The target is a DUF943 family protein from Enterobacterales.

Target sequence: MLLAFLMSMLAFWWSLRSVEIVAVHHKNEFSAVLVHHFPITDKGKIDWWIKNKDRLKNEYKIPNPASDGFFSITFWDFGDGYKEAGKYDRRCFDDMPTKKKCIEKTRNLLCQMKEMVIHHL

Starting nanobody, numbered sequentially along the chain: QVQLVESGGGLVQAGGSLRLSCVVSGSVSYPIFMGWYRQAPGKQRELVAAIFYNDDTDYVDSVKGRFTISKDNAKKTVYLQMNSLKPEDTADYFCNLFLFRGGFKNVWGQGTQVTVSS

Here is the predicted structure of the unmutated complex.
């Protein structure tokens, strides 16, 4: 009884976790989205994208296509936060005012989305 | 709406110490960092110290080892302990929140003057 109740409470708490967008770093048509709790499976990632693409456009201005329609969106696990540039392989963002402006590159890239939006108008 | 109120500035002799405080009022969700900037007359505002949500810190090189940033989440307060003060530390000191809300945004306090006499 008590153990089953505790496990049910933990499962309920876990189910309330949602994808959190920590920040979006833009460089023209390239966007890096820093997240917590991103889906692990390809189906989960696609389902999340479909459900959230309008919010991403309206609130975060992604995608940001070039004139030829190209864009690139990368999703990165934020992990334990921004790090300094150094001898480790890190992705750094120039729109940060601090020296800690980079994230771990290895194992933190969760997915990349690329698309041509419009070729003809 | 978020407001930042600095205190603790003043006049101090070189080699002395001051502790700046910044009280955060209003509702703010998860700043990327809280920090202190300074601006001397005729100069650009520069980041002095930052404390991230995970308690990591960042300092400008000229204050490393002398200044310490810290926070008290219960009091919604950020501190800057300034030791071994030098005349070149003389400036108006501003508390800052750096946050992401559809884009990067800064919230500024009104400033507190620190004057270090030789």
């Amino acid at each position: 009884m008590l153990l089953a109740f505790l496990m049910s409470m933990l499962a309920f708490w876990w189910s309330l976790r949602s994808v959190e967008i920590v920040a979006v770093h833009h460089k023209n048509e390239f966007s890096a989205v820093l997240v917590h709790h991103f889906p692990i499976t390809d189906k989960g990632k696609i389902d999340w994208w479909i459900k959230n693409k309008d919010r991403l456009k309206n609130e975060y201005k992604i995608p940001n296509p070039a004139s030829d329609g190209f864009f690139s969106i990368t999703f990165w696990d934020f992990g334990d936060g921004y790090k300094e540039a150094g001898k480790y392989d890190r992705r750094c963002f120039d729109d940060m005012p601090t020296k800690k402006k980079c994230i771990e590159k290895t194992r933190n890239l969760l997915c990349q989305m690329k698309e041509m939006v419009i070729h003809h108008l | 709406q978020v407001q930042l109120v600095e205190s603790g500035g003043g006049l101090v002799q070189a080699g002395g110490s001051l502790r700046l405080s910044c009280v955060v009022s209003g509702s703010v969700s998860y700043p990327i960092f809280m920090g202190w900037y300074r601006q001397a007359p005729g100069k650009q505002r520069e980041l002095v110290a930052a404390i991230f949500y995970n308690d990591d810190t960042d300092y400008v090189d000229s204050v490393k080892g002398r200044f310490t940033i810290s926070k008290d989440n219960a009091k919604k307060t950020v501190y800057l302990q300034m030791n071994s003060l030098k005349p070149e530390d003389t400036a108006d000191y501003f508390c800052n929140l750096f946050l992401f809300r559809g884009g990067f945004k800064n919230v500024w306090g009104q400033g507190t003057q620190v004057t270090v006499s030789s």

All structures and binding outcomes here are computed predictions, and none has been measured.

What does p.Phe104Tyr do in the binder's CDR3? Predicted binding is essentially unchanged, so the starting design remains the running best. Phe104 lies against the target's Ala23, His25 and Asp95. Tyrosine adds hydrogen bonds to Asp95 and the His26 backbone but leaves Ala23, as does the binder's Phe100. These gains and losses may cancel.

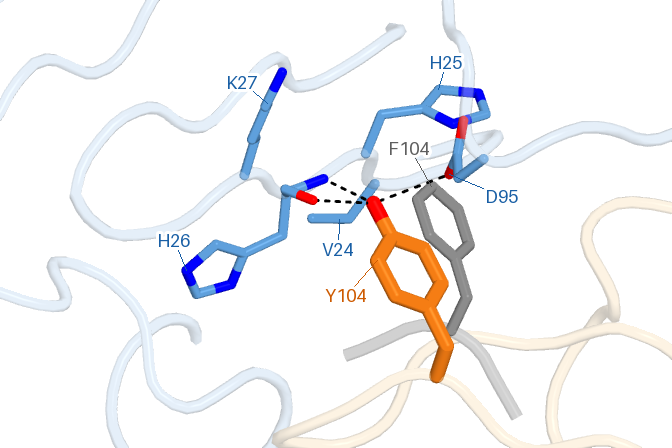
The p.Phe104Tyr site near target His25, His26 and Asp95, with the old binder overlaid on the new pose, the old side chain gray, the new one orange and target residues blue. In every panel, a dashed line is a polar contact in that particular model; the text follows the consensus of the predictions, so the two can differ.

How does p.Gly102Ser, in the same loop, fare? Predicted binding is improved, and Ser102 is carried forward. Glycine only grazes the target's helical Glu59, whereas serine rests against it. A small side chain plausibly fills spare room here and may also steady the loop.

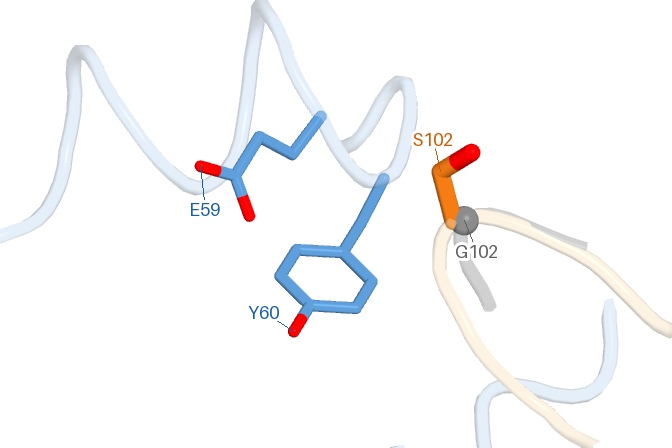
The p.Gly102Ser site beside target Glu59 and Tyr60.

What follows from p.Tyr53Phe/p.Phe100Ile, in CDR2 and CDR3? This mutant is expected to be a weaker binder than the running best. Position 53 loses its contact with the target's Phe78. Phe100 spans the target's Ala23, Val24 and Tyr60, but the shorter, branched isoleucine keeps only Val24. Lost packing may be the cause, though neither replacement is tested alone.

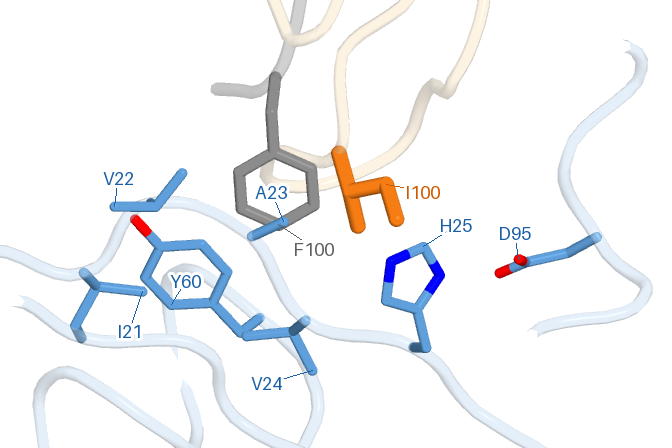
The p.Phe100Ile site with target Ala23, Val24 and Tyr60.

What is the effect of p.Phe52Thr/p.Phe98Ile, also in CDR2 and CDR3? The predicted effect is strongly negative, and no reliable binding pose emerges. In the running best, Phe52 sits against the target's Tyr82, Thr98 and Lys100, while Phe98 covers Met96 and Pro97. Smaller side chains probably leave these surfaces poorly covered, but their separate effects are unknown.

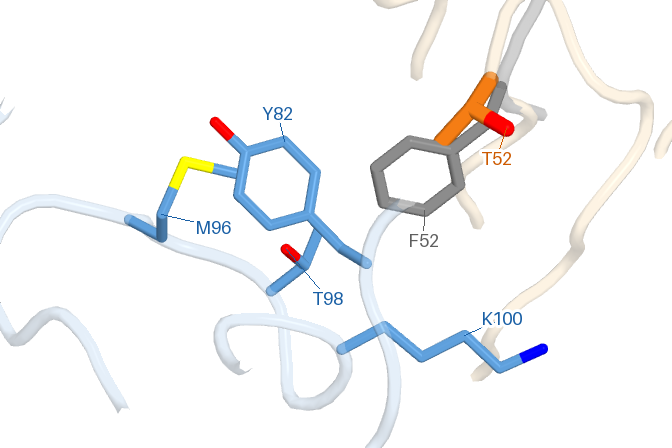
The p.Phe52Thr site, overlaid on the earlier pose, with target Tyr82, Thr98 and Lys100.

How does the binder respond to p.Tyr59Lys/p.Phe100Arg? Predicted binding is greatly reduced. Lys59 preserves the backbone hydrogen bond to the target's Lys99, though it brings a like charge to that neighborhood. Arg100 leaves the target's Ala23, Val24 and Tyr60 to form a salt bridge with Asp95, and the binder's Phe104 loses Ala23 and His25. The new ion pair apparently cannot make up for the disruption.

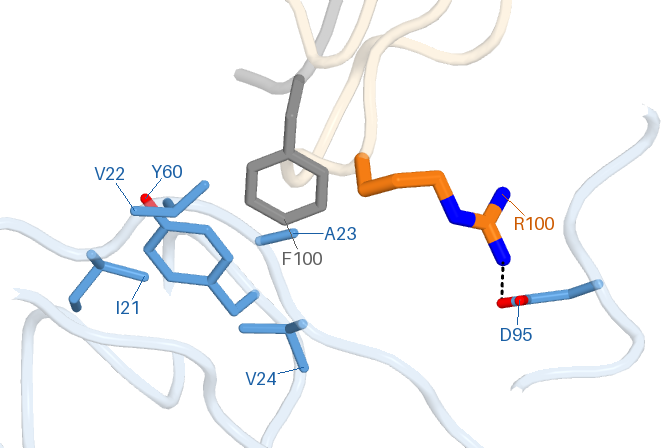
The p.Phe100Arg site with target Ala23, Val24, Tyr60 and Asp95.

What happens with p.Tyr53Gly in CDR2? The predicted effect is positive, and Gly53 joins the running best. Tyrosine leans on the target's Phe78, while glycine makes no lasting contact, so that packing appears dispensable. The contacts do not explain the gain, although removing a bulky ring might let the loop settle more easily.

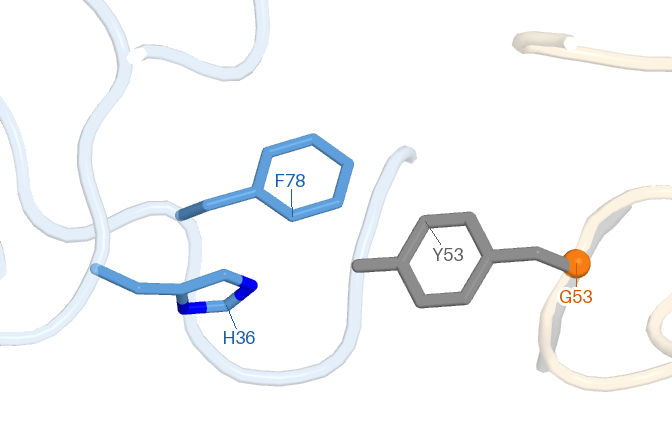
The p.Tyr53Gly site near target His36 and Phe78.

Where does p.Phe33Leu/p.Phe52Tyr, in CDR1 and CDR2, lead? The mutant is expected to be a much weaker binder, and its placement on the target is uncertain. Phe33 ordinarily covers the target's Pro97 and Thr98, and Phe52 also meets Thr98. Losing one flat ring and adding a hydroxyl to the other could spoil a close fit around this loop.

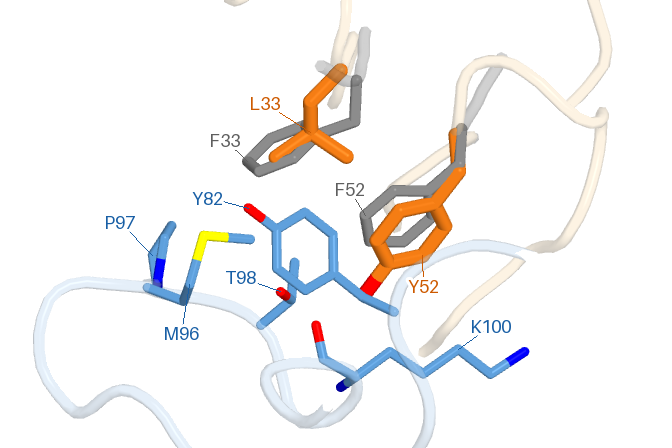
The p.Phe33Leu/p.Phe52Tyr sites, overlaid on the earlier pose, with target Tyr82, Pro97, Thr98 and Lys100.

What comes of p.Asp58Glu/p.Phe100Ser? Predicted binding is about the same, and neither replacement is kept. Glu58 retains hydrogen bonds to the backbone of the target's Lys99 and Lys100, adds contact with Thr98 and no longer sits near the like-charged Glu84. Ser100 gives up the target's Val22 but still touches Ala23 and Tyr60, and it hydrogen-bonds to the Val24 backbone. A ring at position 100 thus seems optional, although Glu58 could be masking a cost.

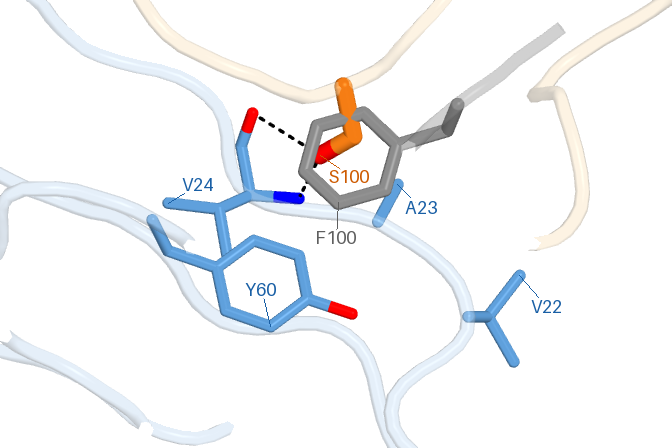
The p.Phe100Ser site with target Val22, Ala23, Val24 and Tyr60.

How does p.Tyr59Trp/p.Phe100Arg compare with the running best? Predicted binding is sharply reduced, with no dependable pose. Tyr59 normally bonds through its backbone to the target's Lys99, and Phe100 covers Val22 to Val24 and Tyr60. A charged arginine may suit that largely nonpolar patch poorly, but both mutants carrying it also alter position 59, so the cause is unresolved.

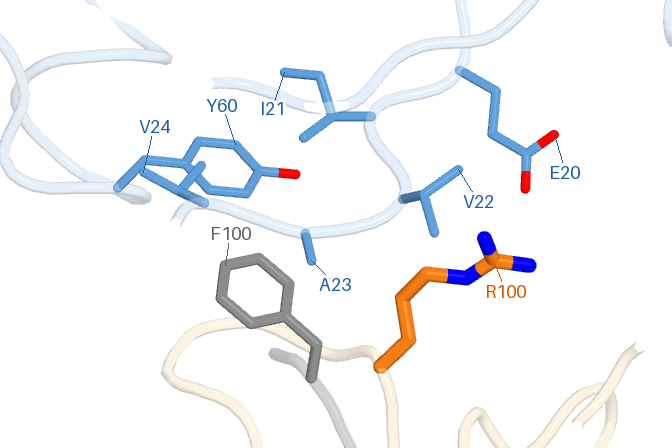
The p.Phe100Arg site, overlaid on the earlier pose, with target Val22, Ala23, Val24 and Tyr60.

What does p.Thr57Glu/p.Arg101Gln bring to CDR2 and CDR3? This mutant is expected to be a stronger binder, and both replacements are carried forward. Glu57 keeps threonine's backbone hydrogen bond to the target's Lys100. Arg101 only brushes the target's Tyr60, and glutamine has no persistent partner. No new contact accounts for the gain, though a more negative binder might better suit the target's Lys99 and Lys100.

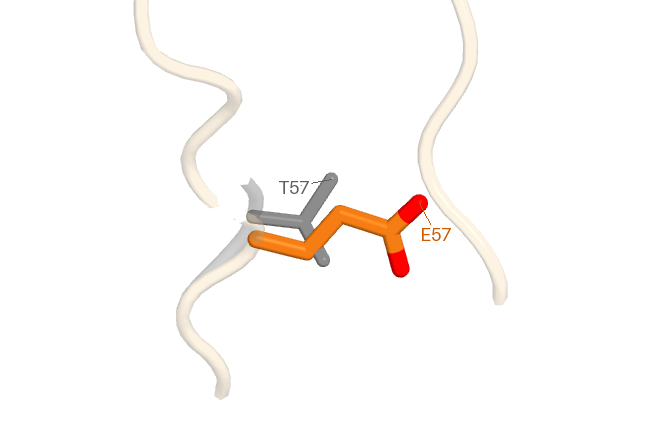
The p.Thr57Glu site, with no target residue close enough to be drawn.

What is the result of p.Phe52Tyr/p.Glu57Thr? The predicted effect is strongly negative. Tyr52 gains hydrogen bonds to the target's Thr98 and the Lys100 backbone, but loses phenylalanine's packing against Tyr82. Thr57 keeps the backbone bond to Lys100. Since threonine is already accommodated in earlier designs, suspicion falls mainly on Tyr52, though losing Glu57 may contribute.

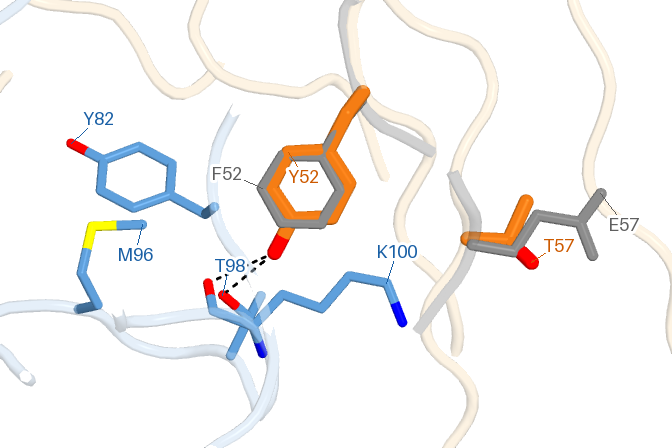
The p.Phe52Tyr/p.Glu57Thr sites with target Tyr82, Thr98 and Lys100.

And p.Phe52Asn/p.Glu57Pro, at the same positions? Predicted binding is greatly reduced, and the complex cannot be modelled with confidence. Small, polar asparagine is unlikely to replace the ring's packing against the target's Tyr82, Thr98 and Lys100. Proline lacks a backbone NH and restricts the chain, which could disturb position 57's bond to Lys100.

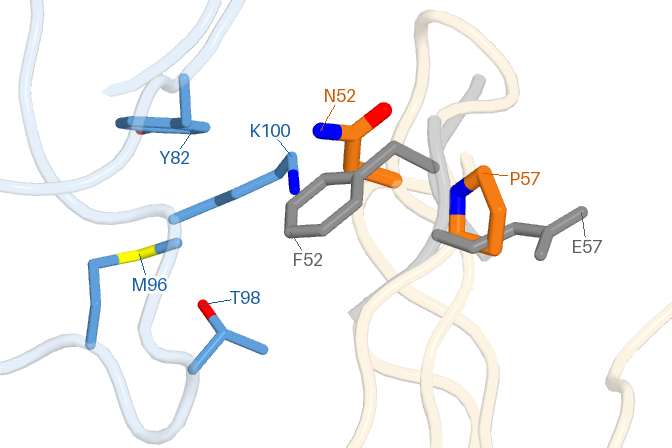
The p.Phe52Asn/p.Glu57Pro sites, overlaid on the earlier pose, with target Tyr82, Thr98 and Lys100.

How does p.Ile32Leu/p.Gly53Ser, in CDR1 and CDR2, perform? The predicted effect is neutral, and the running best stands. Ile32 packs against the target's Tyr82, whereas leucine only skims Tyr82 and Val22. The binder's Phe104 picks up Val24, perhaps compensating. Ser53, like glycine, has no stable contact with the target.

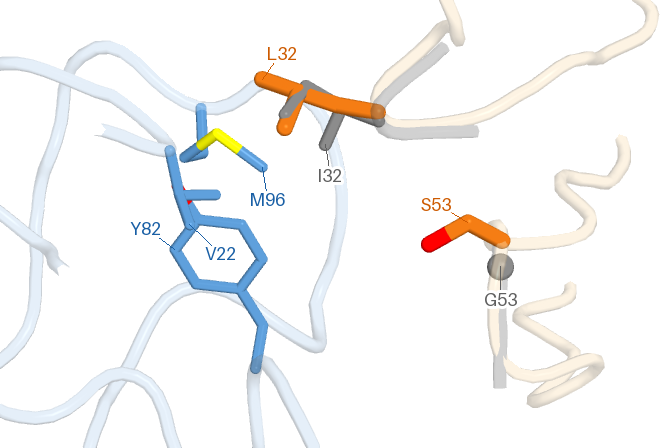
The p.Ile32Leu/p.Gly53Ser sites with target Val22, Tyr82 and Met96.

What does p.Ile32Leu do alone? Predicted binding is again about unchanged, so Ile32 stays. Leucine lightly touches the target's Val22, Ala23 and Tyr82, and the binder's Phe104 again reaches Val24. Either aliphatic shape seems acceptable, and comparison with the previous mutant suggests that Ser53 makes little difference.

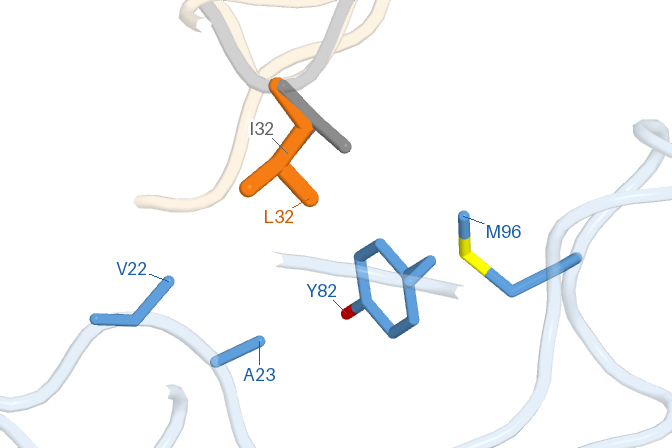
The p.Ile32Leu site with target Val22, Ala23 and Tyr82.

What about p.Tyr30Lys/p.Gly53Ser, also in CDR1 and CDR2? Predicted binding is improved, and both replacements enter the running best. Neither position holds a steady target contact before or after, so the contacts offer no explanation. Ser53's earlier neutrality points toward Lys30, but that replacement is not tested alone.

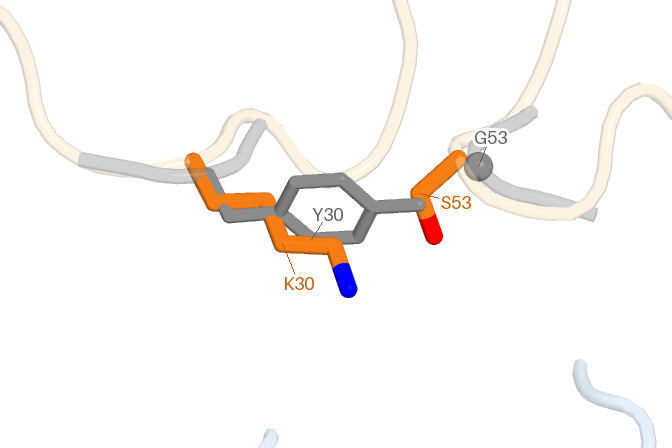
The p.Tyr30Lys/p.Gly53Ser sites, with no target residue near enough to be drawn.

What does p.Phe52Ile/p.Phe104Tyr do? The mutant is expected to be a far weaker binder and has no trustworthy pose. In the running best, Phe52 meets the target's Tyr82, Thr98 and Lys100, and Phe104 meets Ala23 and His25. Tyr104 alone is neutral in the starting design, so Ile52 is the likelier cause. Hydrophobicity without the flat ring may be insufficient there.

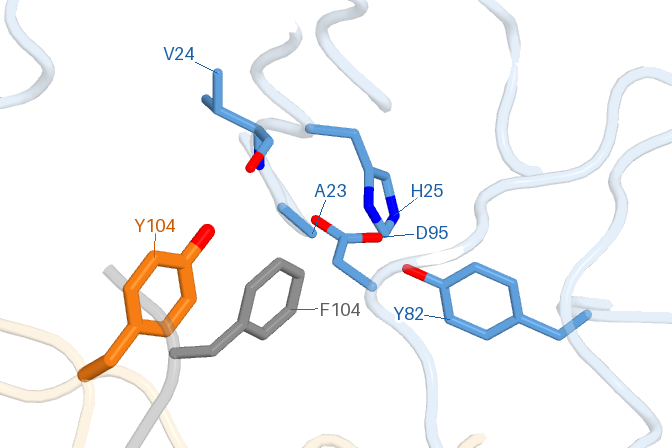
The p.Phe104Tyr site, overlaid on the earlier pose, with target Ala23, His25 and Asp95.

The best design overall carries p.Tyr30Lys/p.Tyr53Ser/p.Thr57Glu/p.Arg101Gln/p.Gly102Ser. Its interface is modelled with confidence, and its predicted binding is greatly improved over the start.

Final sequence: QVQLVESGGGLVQAGGSLRLSCVVSGSVSKPIFMGWYRQAPGKQRELVAAIFSNDDEDYVDSVKGRFTISKDNAKKTVYLQMNSLKPEDTADYFCNLFLFQSGFKNVWGQGTQVTVSS

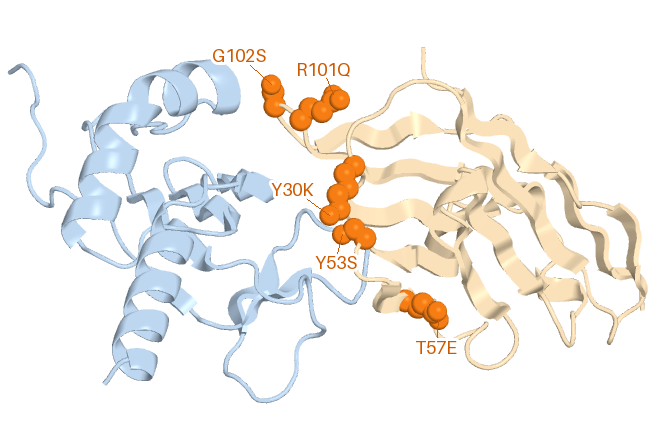
The whole final complex, with the target pale blue, the binder pale orange and side chains that differ from the start as orange spheres.

Against this target, the predictions favor nonpolar cover for the loop from Met96 to Lys100 and for Tyr82, supplied by the binder's Phe33, Leu47, Phe52 and Phe98, with isoleucine or leucine at 32. Phe52 looks especially worth keeping: every mutant that replaces it has much weaker predicted binding, although each carries a second replacement. Polar contacts complete this region. Binder residues 57 to 59 hydrogen-bond with the target's Lys99 and Lys100, Asp61 pairs with Lys99, and Asn54 bonds to the Asp80 backbone.

Along the target's Val22 to His25 strand, the predictions favor keeping Phe100, though serine is tolerated alongside Glu58, and they accept phenylalanine or tyrosine at 104. They prefer serine to glycine at 102, glycine or serine to tyrosine at 53, and Glu57 together with Gln101, while Lys30 is a likely but unexplained benefit. They argue against shrinking the central rings, against Arg100 combined with changes at 59, and against trading established packing for new hydrogen bonds or salt bridges.